The target is a putative pterin-4-alpha-carbinolamine dehydratase from Actinomycetota.

Target sequence: MHHFNSGWFNVNVTSVGEEENGGGTTLAGWAEDAAGLHRDFQFSDFTTAWRFMGLVATAAERTDHHPDWSNSYNQVSITLISHDVGKVTGRDRRLAALIDEIHHTVSVEDR

Starting nanobody, numbered sequentially along the chain: QVQLQESGGGLVQAGSSLRLACAATGSIEDLDLVGWYRQAPGKQRGMVAIIEDKGWDPYADSVKGRFTISRDNAKNTVYLQMNSLKPEDTATYYCHALGLADHLKELSLSRYWGQGTQVTVSS

This is the structural model for those sequences.
Amino acid sequence: MHHFNSGWFNVNVTSVGEEENGGGTTLAGWAEDAAGLHRDFQFSDFTTAWRFMGLVATAAERTDHHPDWSNSYNQVSITLISHDVGKVTGRDRRLAALIDEIHHTVSVEDR
Amino acid sequence: QVQLQESGGGLVQAGSSLRLACAATGSIEDLDLVGWYRQAPGKQRGMVAIIEDKGWDPYADSVKGRFTISRDNAKNTVYLQMNSLKPEDTATYYCHALGLADHLKELSLSRYWGQGTQVTVSS
Repeated sequence: MHHFNSGWFNVNVTSVGEEENGGGTTLAGWAEDAAGLHRDFQFSDFTTAWRFMGLVATAAERTDHHPDWSNSYNQVSITLISHDVGKVTGRDRRLAALIDEIHHTVSVEDR
Repeated sequence: QVQLQESGGGLVQAGSSLRLACAATGSIEDLDLVGWYRQAPGKQRGMVAIIEDKGWDPYADSVKGRFTISRDNAKNTVYLQMNSLKPEDTATYYCHALGLADHLKELSLSRYWGQGTQVTVSS
């Protein structure tokens, strides 16, 4: 964990488990099955959900790895899977961890 | 390293206006979201106004119609124009930024806070 004097820090995502590009991780809140990693998010209002989605969209563009997702007012449903190989990979787990960080940041700072 | 520097706070009477500025220094080209938060003594820090890179500028309900956030990209500066100030606007105002940065093949969320500028509105 790194600190800067403005109170921010990098959070390193640690994979728990093994293999390939990531194996099992402790991604609390995500459910994994054959169709991918799944998580639903709920926010206080649409403005907060949209802010969350905007940051996720930016991350997806920069990593060239995009979620399957939907939004209904203050709810966002996300599924991550590597369509090129038809299964969950390290790319999905890294994006899931970043999505969790974005969710935490947006939820804490919009209160 | 990115640093945020607030300015423009002060002591004013109710009904007055102030303009806060947040100047960003350092490697700031990739900030995705910049905004203002405030914290009164004994209260939690709360969002005031945010500029998102792609166009939606959310405001706290308590400041809608009175405060306006804006950005000057050439100066890497975000402004908060505060009109019709009320005693309940008294707080330390913090500039805050989020950026997605690539570091050693890992994309991570970087969070930046200024040191704050005091706004005090007397009745």

All structures and binding outcomes here are computational predictions, and none was measured in the laboratory.

## Design 1: W56Q, A101E, D102F

With W56Q in CDR2 and A101E and D102F in CDR3, the nanobody ranked higher than the start and became the current lead. The starting design could not be placed reliably on the target, but this one could. Q56 hydrogen-bonded to target T47, F102 grazed target R62, and the binder's E101 found no lasting partner. Because the substitutions arrived together, none can take the credit alone.

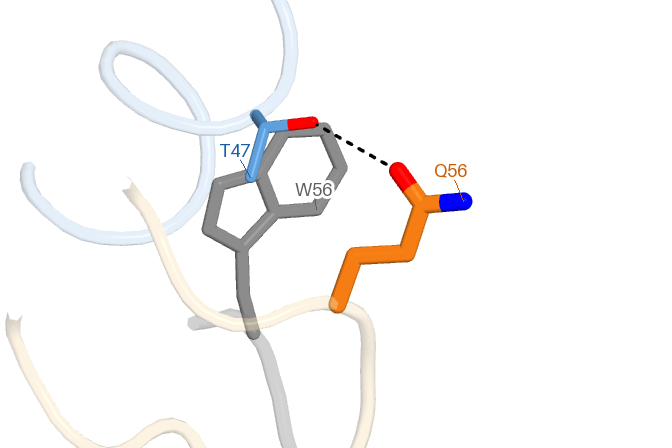
W56Q near target T47, with the old binder laid onto the new pose, the old side chain gray, the new one orange and target residues blue. Each close-up shows one of several predicted models, with close polar atoms joined by dashes; the description keeps to bonds found in a majority of the models.

## Design 2: D32E, E52D, L98Y

Combining D32E in CDR1, E52D in CDR2 and L98Y in CDR3 made predicted affinity fall sharply. In the current lead, D32 formed a salt bridge with target R62 and a backbone hydrogen bond to target R51. E52 made a salt bridge with R51, and the binder's L98 rested against target T105. The variant had no dependable pose. Both acids kept their charge, so their altered reach or the tyrosine's bulk may have been responsible.

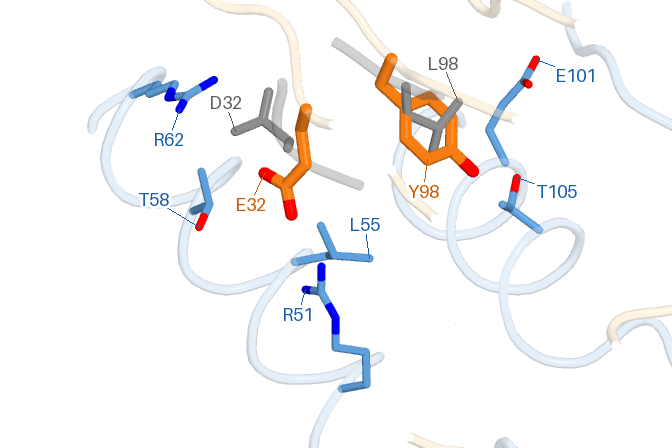
D32E and L98Y laid onto the lead's pose, near target R51, R62 and T105.

## Design 3: I50V

The CDR2 substitution I50V ranked far lower than the current lead. I50 had lain against target R51 and V106, whereas the valine variant could not be docked with confidence. Valine is only one carbon smaller, which suggests that this arrangement depended on a close fit.

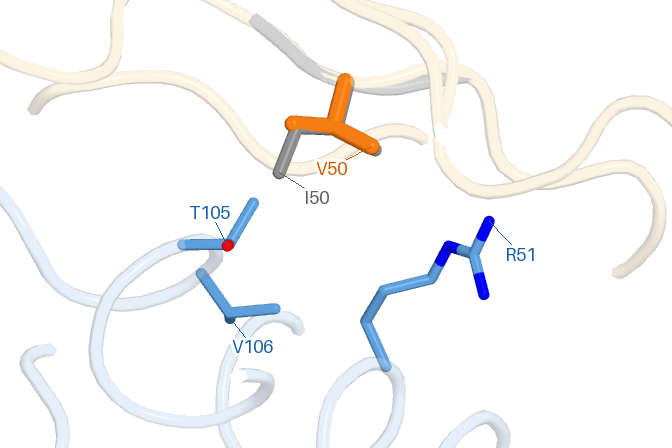
I50V laid onto the lead's pose, beside target R51, T105 and V106.

## Design 4: H96Y

Predicted affinity was much lower with H96Y, at the base of CDR3. The histidine had only brushed target T105, yet tyrosine left the binding position uncertain. So light a contact does not explain the loss.

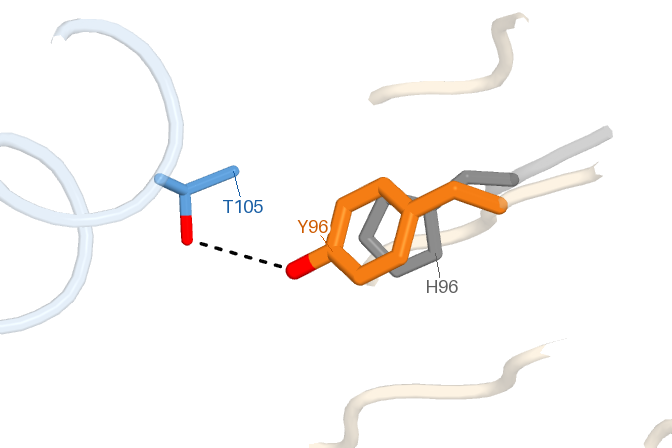
H96Y beside target T105.

## Design 5: L100Q

L100Q in CDR3 was expected to hurt badly. The leucine had nestled against target T58 and A59 while its backbone hydrogen-bonded to target R62, and with glutamine no reliable complex emerged. Glutamine could offer the same backbone bond, so the likelier problem was a polar amide on a patch suited to hydrocarbon.

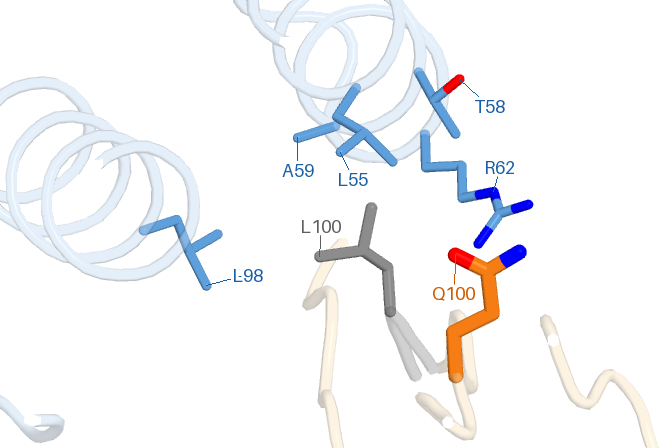
L100Q laid onto the lead's pose, among target L55, T58, A59, R62 and L98.

## Design 6: D57M

D57M in CDR2 sent predicted affinity steeply down. D57 had made only glancing contact with target T47, but the methionine variant had no trustworthy pose. The contacts offer little explanation.

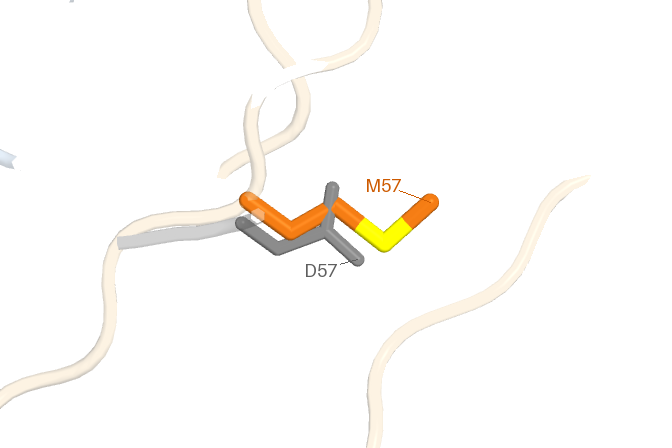
D57M laid onto the lead's pose, with no target residue near enough to draw.

## Design 7: I50V, D57Y, L109I

A design carrying I50V and D57Y in CDR2 and L109I in CDR3 ranked far lower. It could not be placed reliably, leaving in doubt the contacts of I50 with target R51 and V106, D57 with target T47, and L109 with target L98 and E101. I50V had also been very costly alone, so the other substitutions cannot be judged here.

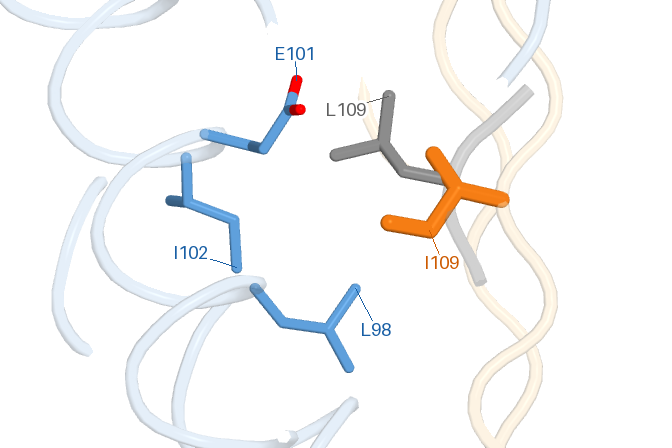
L109I laid onto the lead's pose, near target L98, E101 and I102.

## Design 8: D30S

With D30S in CDR1, predicted affinity fell a long way. The pose became uncertain even though D30 had no persistent contact with the target. An effect on loop shape or overall charge is possible, but the contacts cannot settle it.

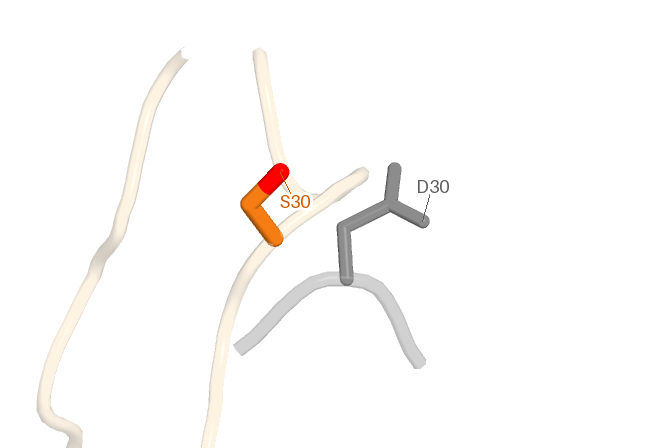
D30S laid onto the lead's pose, with no target residue within drawing range.

## Design 9: H96T

H96T in CDR3 also ranked far below the current lead. Histidine's faint contact with target T105 gave way to an unresolved pose. A smaller residue had now fared poorly, like the larger tyrosine, so crowding alone seems an unlikely explanation.

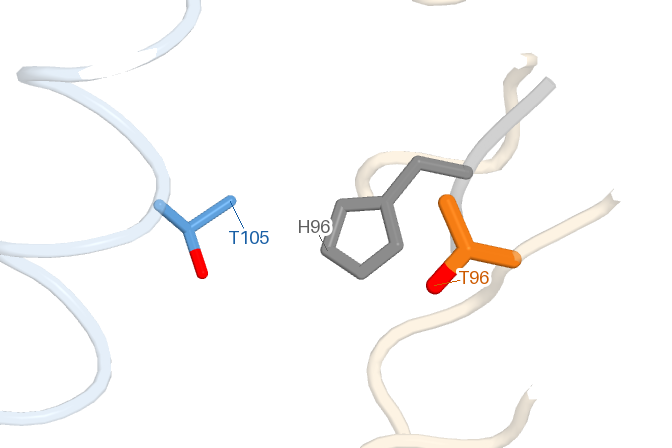
H96T next to target T105.

## Design 10: H103I

Predicted affinity rose with H103I in CDR3, and this design became the current lead. Neither residue held a lasting target contact, and binder L33 lost its contact with target L55. The gain may have come indirectly, through the loop's conformation.

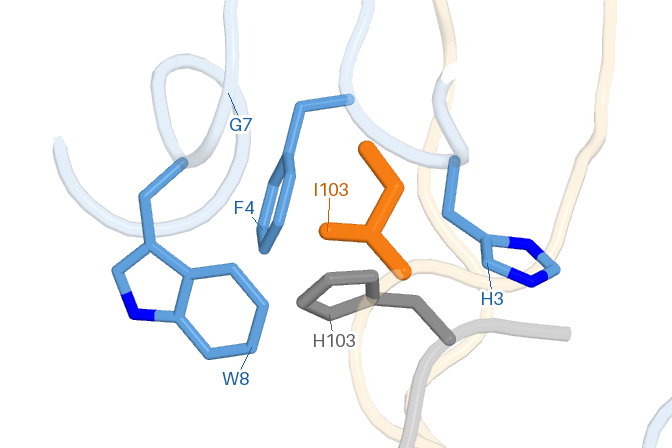
H103I with target H3, F4, G7 and W8.

## Design 11: L109Y

The CDR3 substitution L109Y was expected to hurt severely. L109 had sat against target E101, and with tyrosine the model found no convincing placement. The larger, rigid ring may not have fitted against that helix.

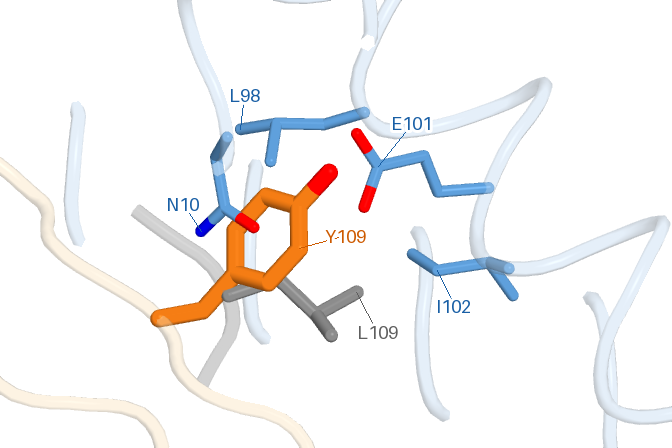
L109Y laid onto the lead's pose, near target L98, E101 and I102.

## Design 12: F102D, L109N, S110Y

Together, F102D, L109N and S110Y in CDR3 gave a far lower predicted affinity. In the current lead, F102 leaned on target R62 and L109 on target E101, while S110 had no regular partner. The variant lacked a credible pose. Making both contacting hydrophobic residues polar is a plausible cause, though no substitution was isolated.

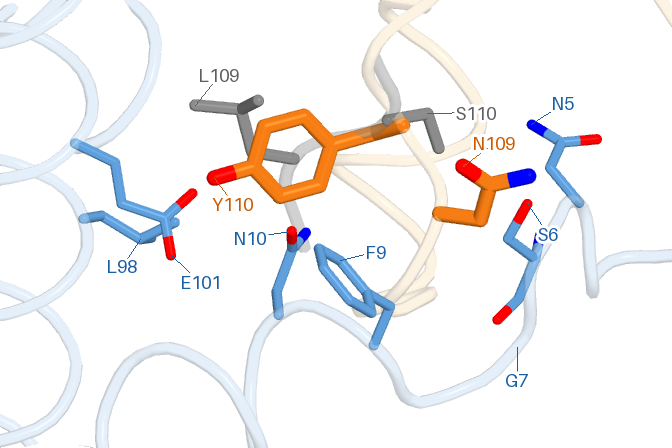
L109N and S110Y laid onto the lead's pose, near target F9, N10, L98 and E101.

## Design 13: L33M

L33M in CDR1 ranked higher and was carried forward. Leucine had pressed against target T105, whereas methionine only skimmed target R51. The nanobody shifted, bringing its framework residues Y37 and W113 against target E109 and letting binder H96 hydrogen-bond to that glutamate. The benefit probably lay in this repositioning, more than in methionine's own contact.

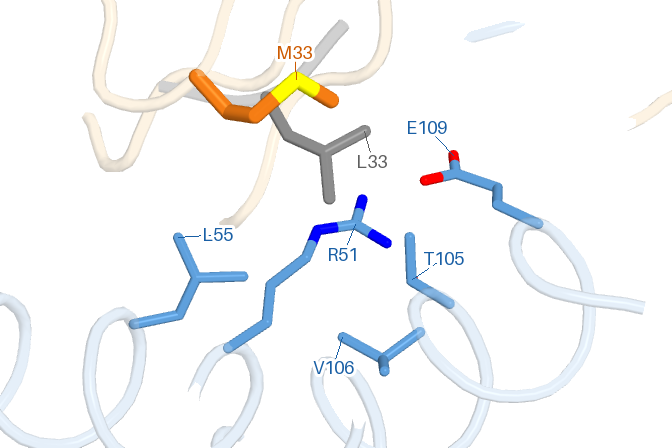
L33M among target R51, L55, T105, V106 and E109.

## Design 14: H96R

H96R in CDR3 left predicted affinity essentially unchanged and was not kept. Histidine's hydrogen bond to target E109 was replaced by salt bridges to target E109 and D110. As the pose moved, binder R111 gained contact with E109, while binder Y37 and W113 lost theirs, so gains and losses may have cancelled. Arginine seemed to suit this acidic patch, but it was tried on a different lead from tyrosine and threonine.

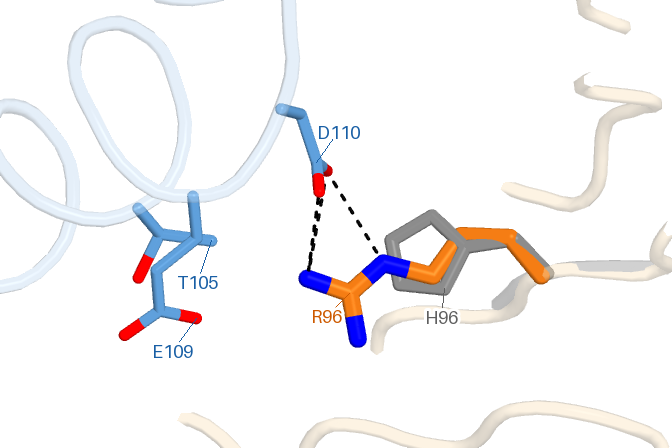
H96R near target T105, E109 and D110, with the old binder laid onto the new pose.

## Design 15: D32Q

D32Q in CDR1 was expected to help, and it became the current lead. Aspartate's salt bridge to target R62 was exchanged for glutamine's contact with target L55 and T58, including a hydrogen bond to T58. The longer, neutral side chain seems suited to this partly nonpolar surface.

The pose shifted, and binder D30 took over the bridge to R62. Binder Y37 hydrogen-bonded to the backbone of target D110, and binder M47 paired backbone to backbone with target R111. These gains apparently outweighed the loss of I50's contact with target R51 and of the Y37 and H96 contacts with target E109.

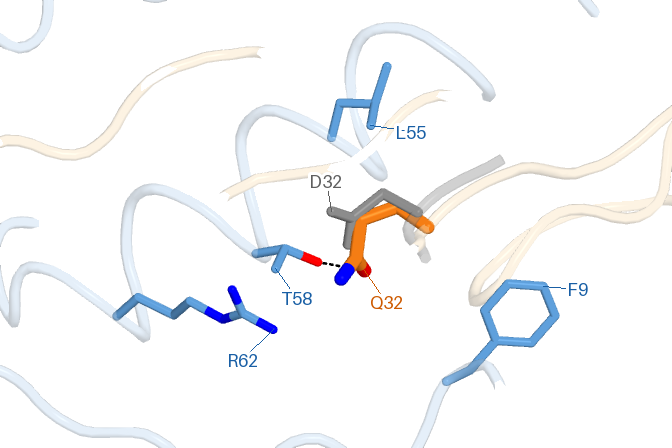
D32Q near target L55, T58 and R62, with the old binder laid onto the new pose.

## Design 16: E29S, D53N, R111H

Predicted affinity fell with E29S in CDR1, D53N in CDR2 and R111H in CDR3. Position 29 remained a marginal contact, and position 53 moved from target F9 to W8. Binder R111 had formed salt bridges with target E101 and E109, which histidine lost while keeping a hydrogen bond to target T105. In the shifted pose, binder I28 and L31 reached target F9, but Q32 left target T58 and Y37 lost its bond to target D110.

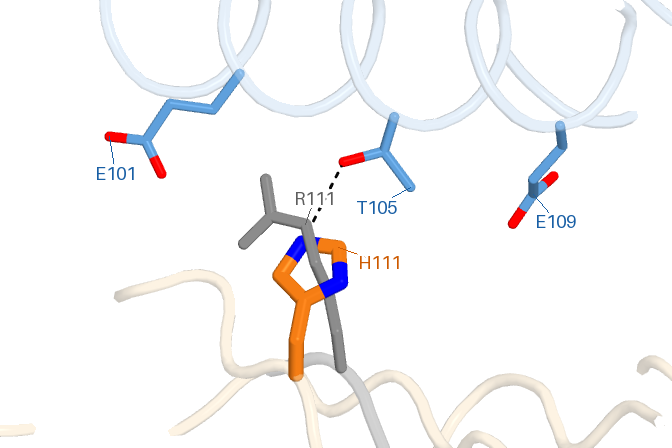
R111H beside target E101, T105 and E109.

## Design 17: R111H

On its own, R111H ranked lower than the current lead too. Histidine again kept the bond to target T105 without the salt bridges, and the same Q32 and Y37 interactions disappeared, despite new packing elsewhere. Shorter and mostly uncharged, histidine probably could not span the target's glutamates. This substitution may therefore account for the previous result as well.

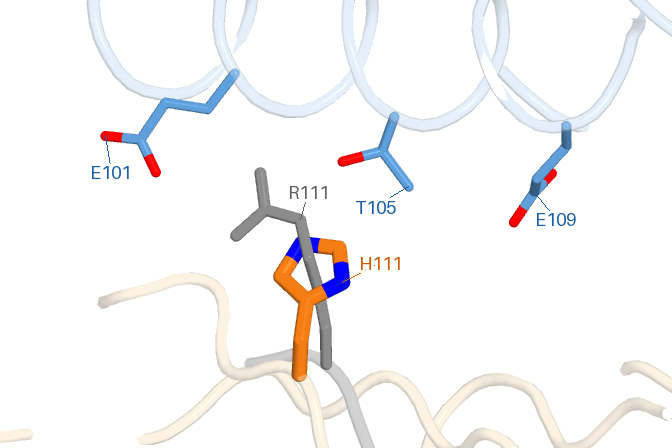
R111H alone, with target E101, T105 and E109.

## Design 18: L107V

Predicted affinity was far lower with L107V in CDR3. The leucine had fitted among target A59, R62, T63 and L98, and the valine variant could not be positioned with confidence. Valine likely lacked the reach to fill this site between helices.

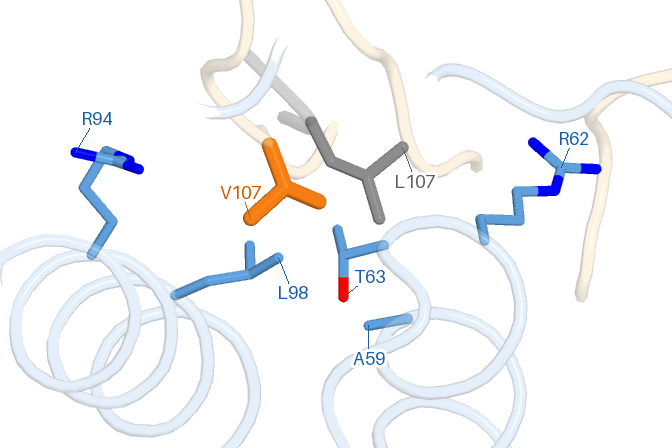
L107V laid onto the lead's pose, among target A59, R62, T63, R94 and L98.

## What the target wants

The best was design 15, carrying D32Q, L33M, W56Q, A101E, D102F and H103I. It ranked far higher than the start and had a confidently modelled interface.

Final sequence: QVQLQESGGGLVQAGSSLRLACAATGSIEDLQMVGWYRQAPGKQRGMVAIIEDKGQDPYADSVKGRFTISRDNAKNTVYLQMNSLKPEDTATYYCHALGLEFILKELSLSRYWGQGTQVTVSS

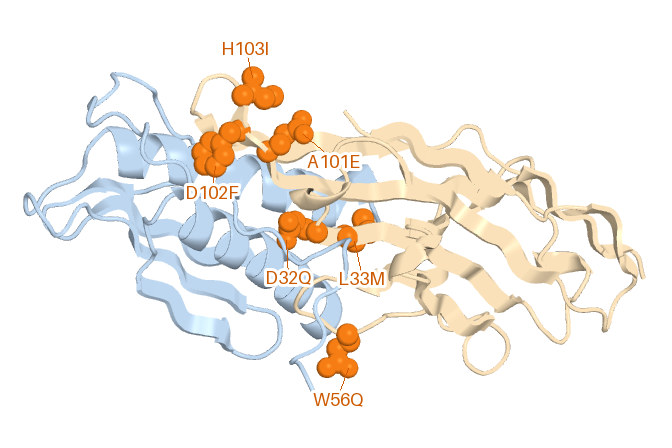
The whole final complex, with the target pale blue, the binder pale orange and side chains that differ from the start as orange spheres.

The predictions favor a hydrophobic CDR3 laid across the target's helices. Binder L100 covers target L55, T58, A59 and L98, binder L107 fills the neighboring site, and binder L109 meets target E101, I102 and T105. Leucine was preferred to each single replacement tried at these positions.

Around that core, they favor a long, positive side chain at binder position 111 for target E101 and E109, glutamine at 32 for target T58, and histidine or arginine at 96 near target D110. Binder D30 and E52 supply acids for target R62 and R51. The model also places target W8 and F9 against the binder's CDR1, CDR2 and framework, though those contacts were little tested.

The predictions argue against making L100 polar, shortening I50 or L107, enlarging L109, or removing the binder's charge at 111. They also caution against treating a lightly contacting position as free to change, since substitutions at binder D30, D57 and H96 were all costly in an early lead.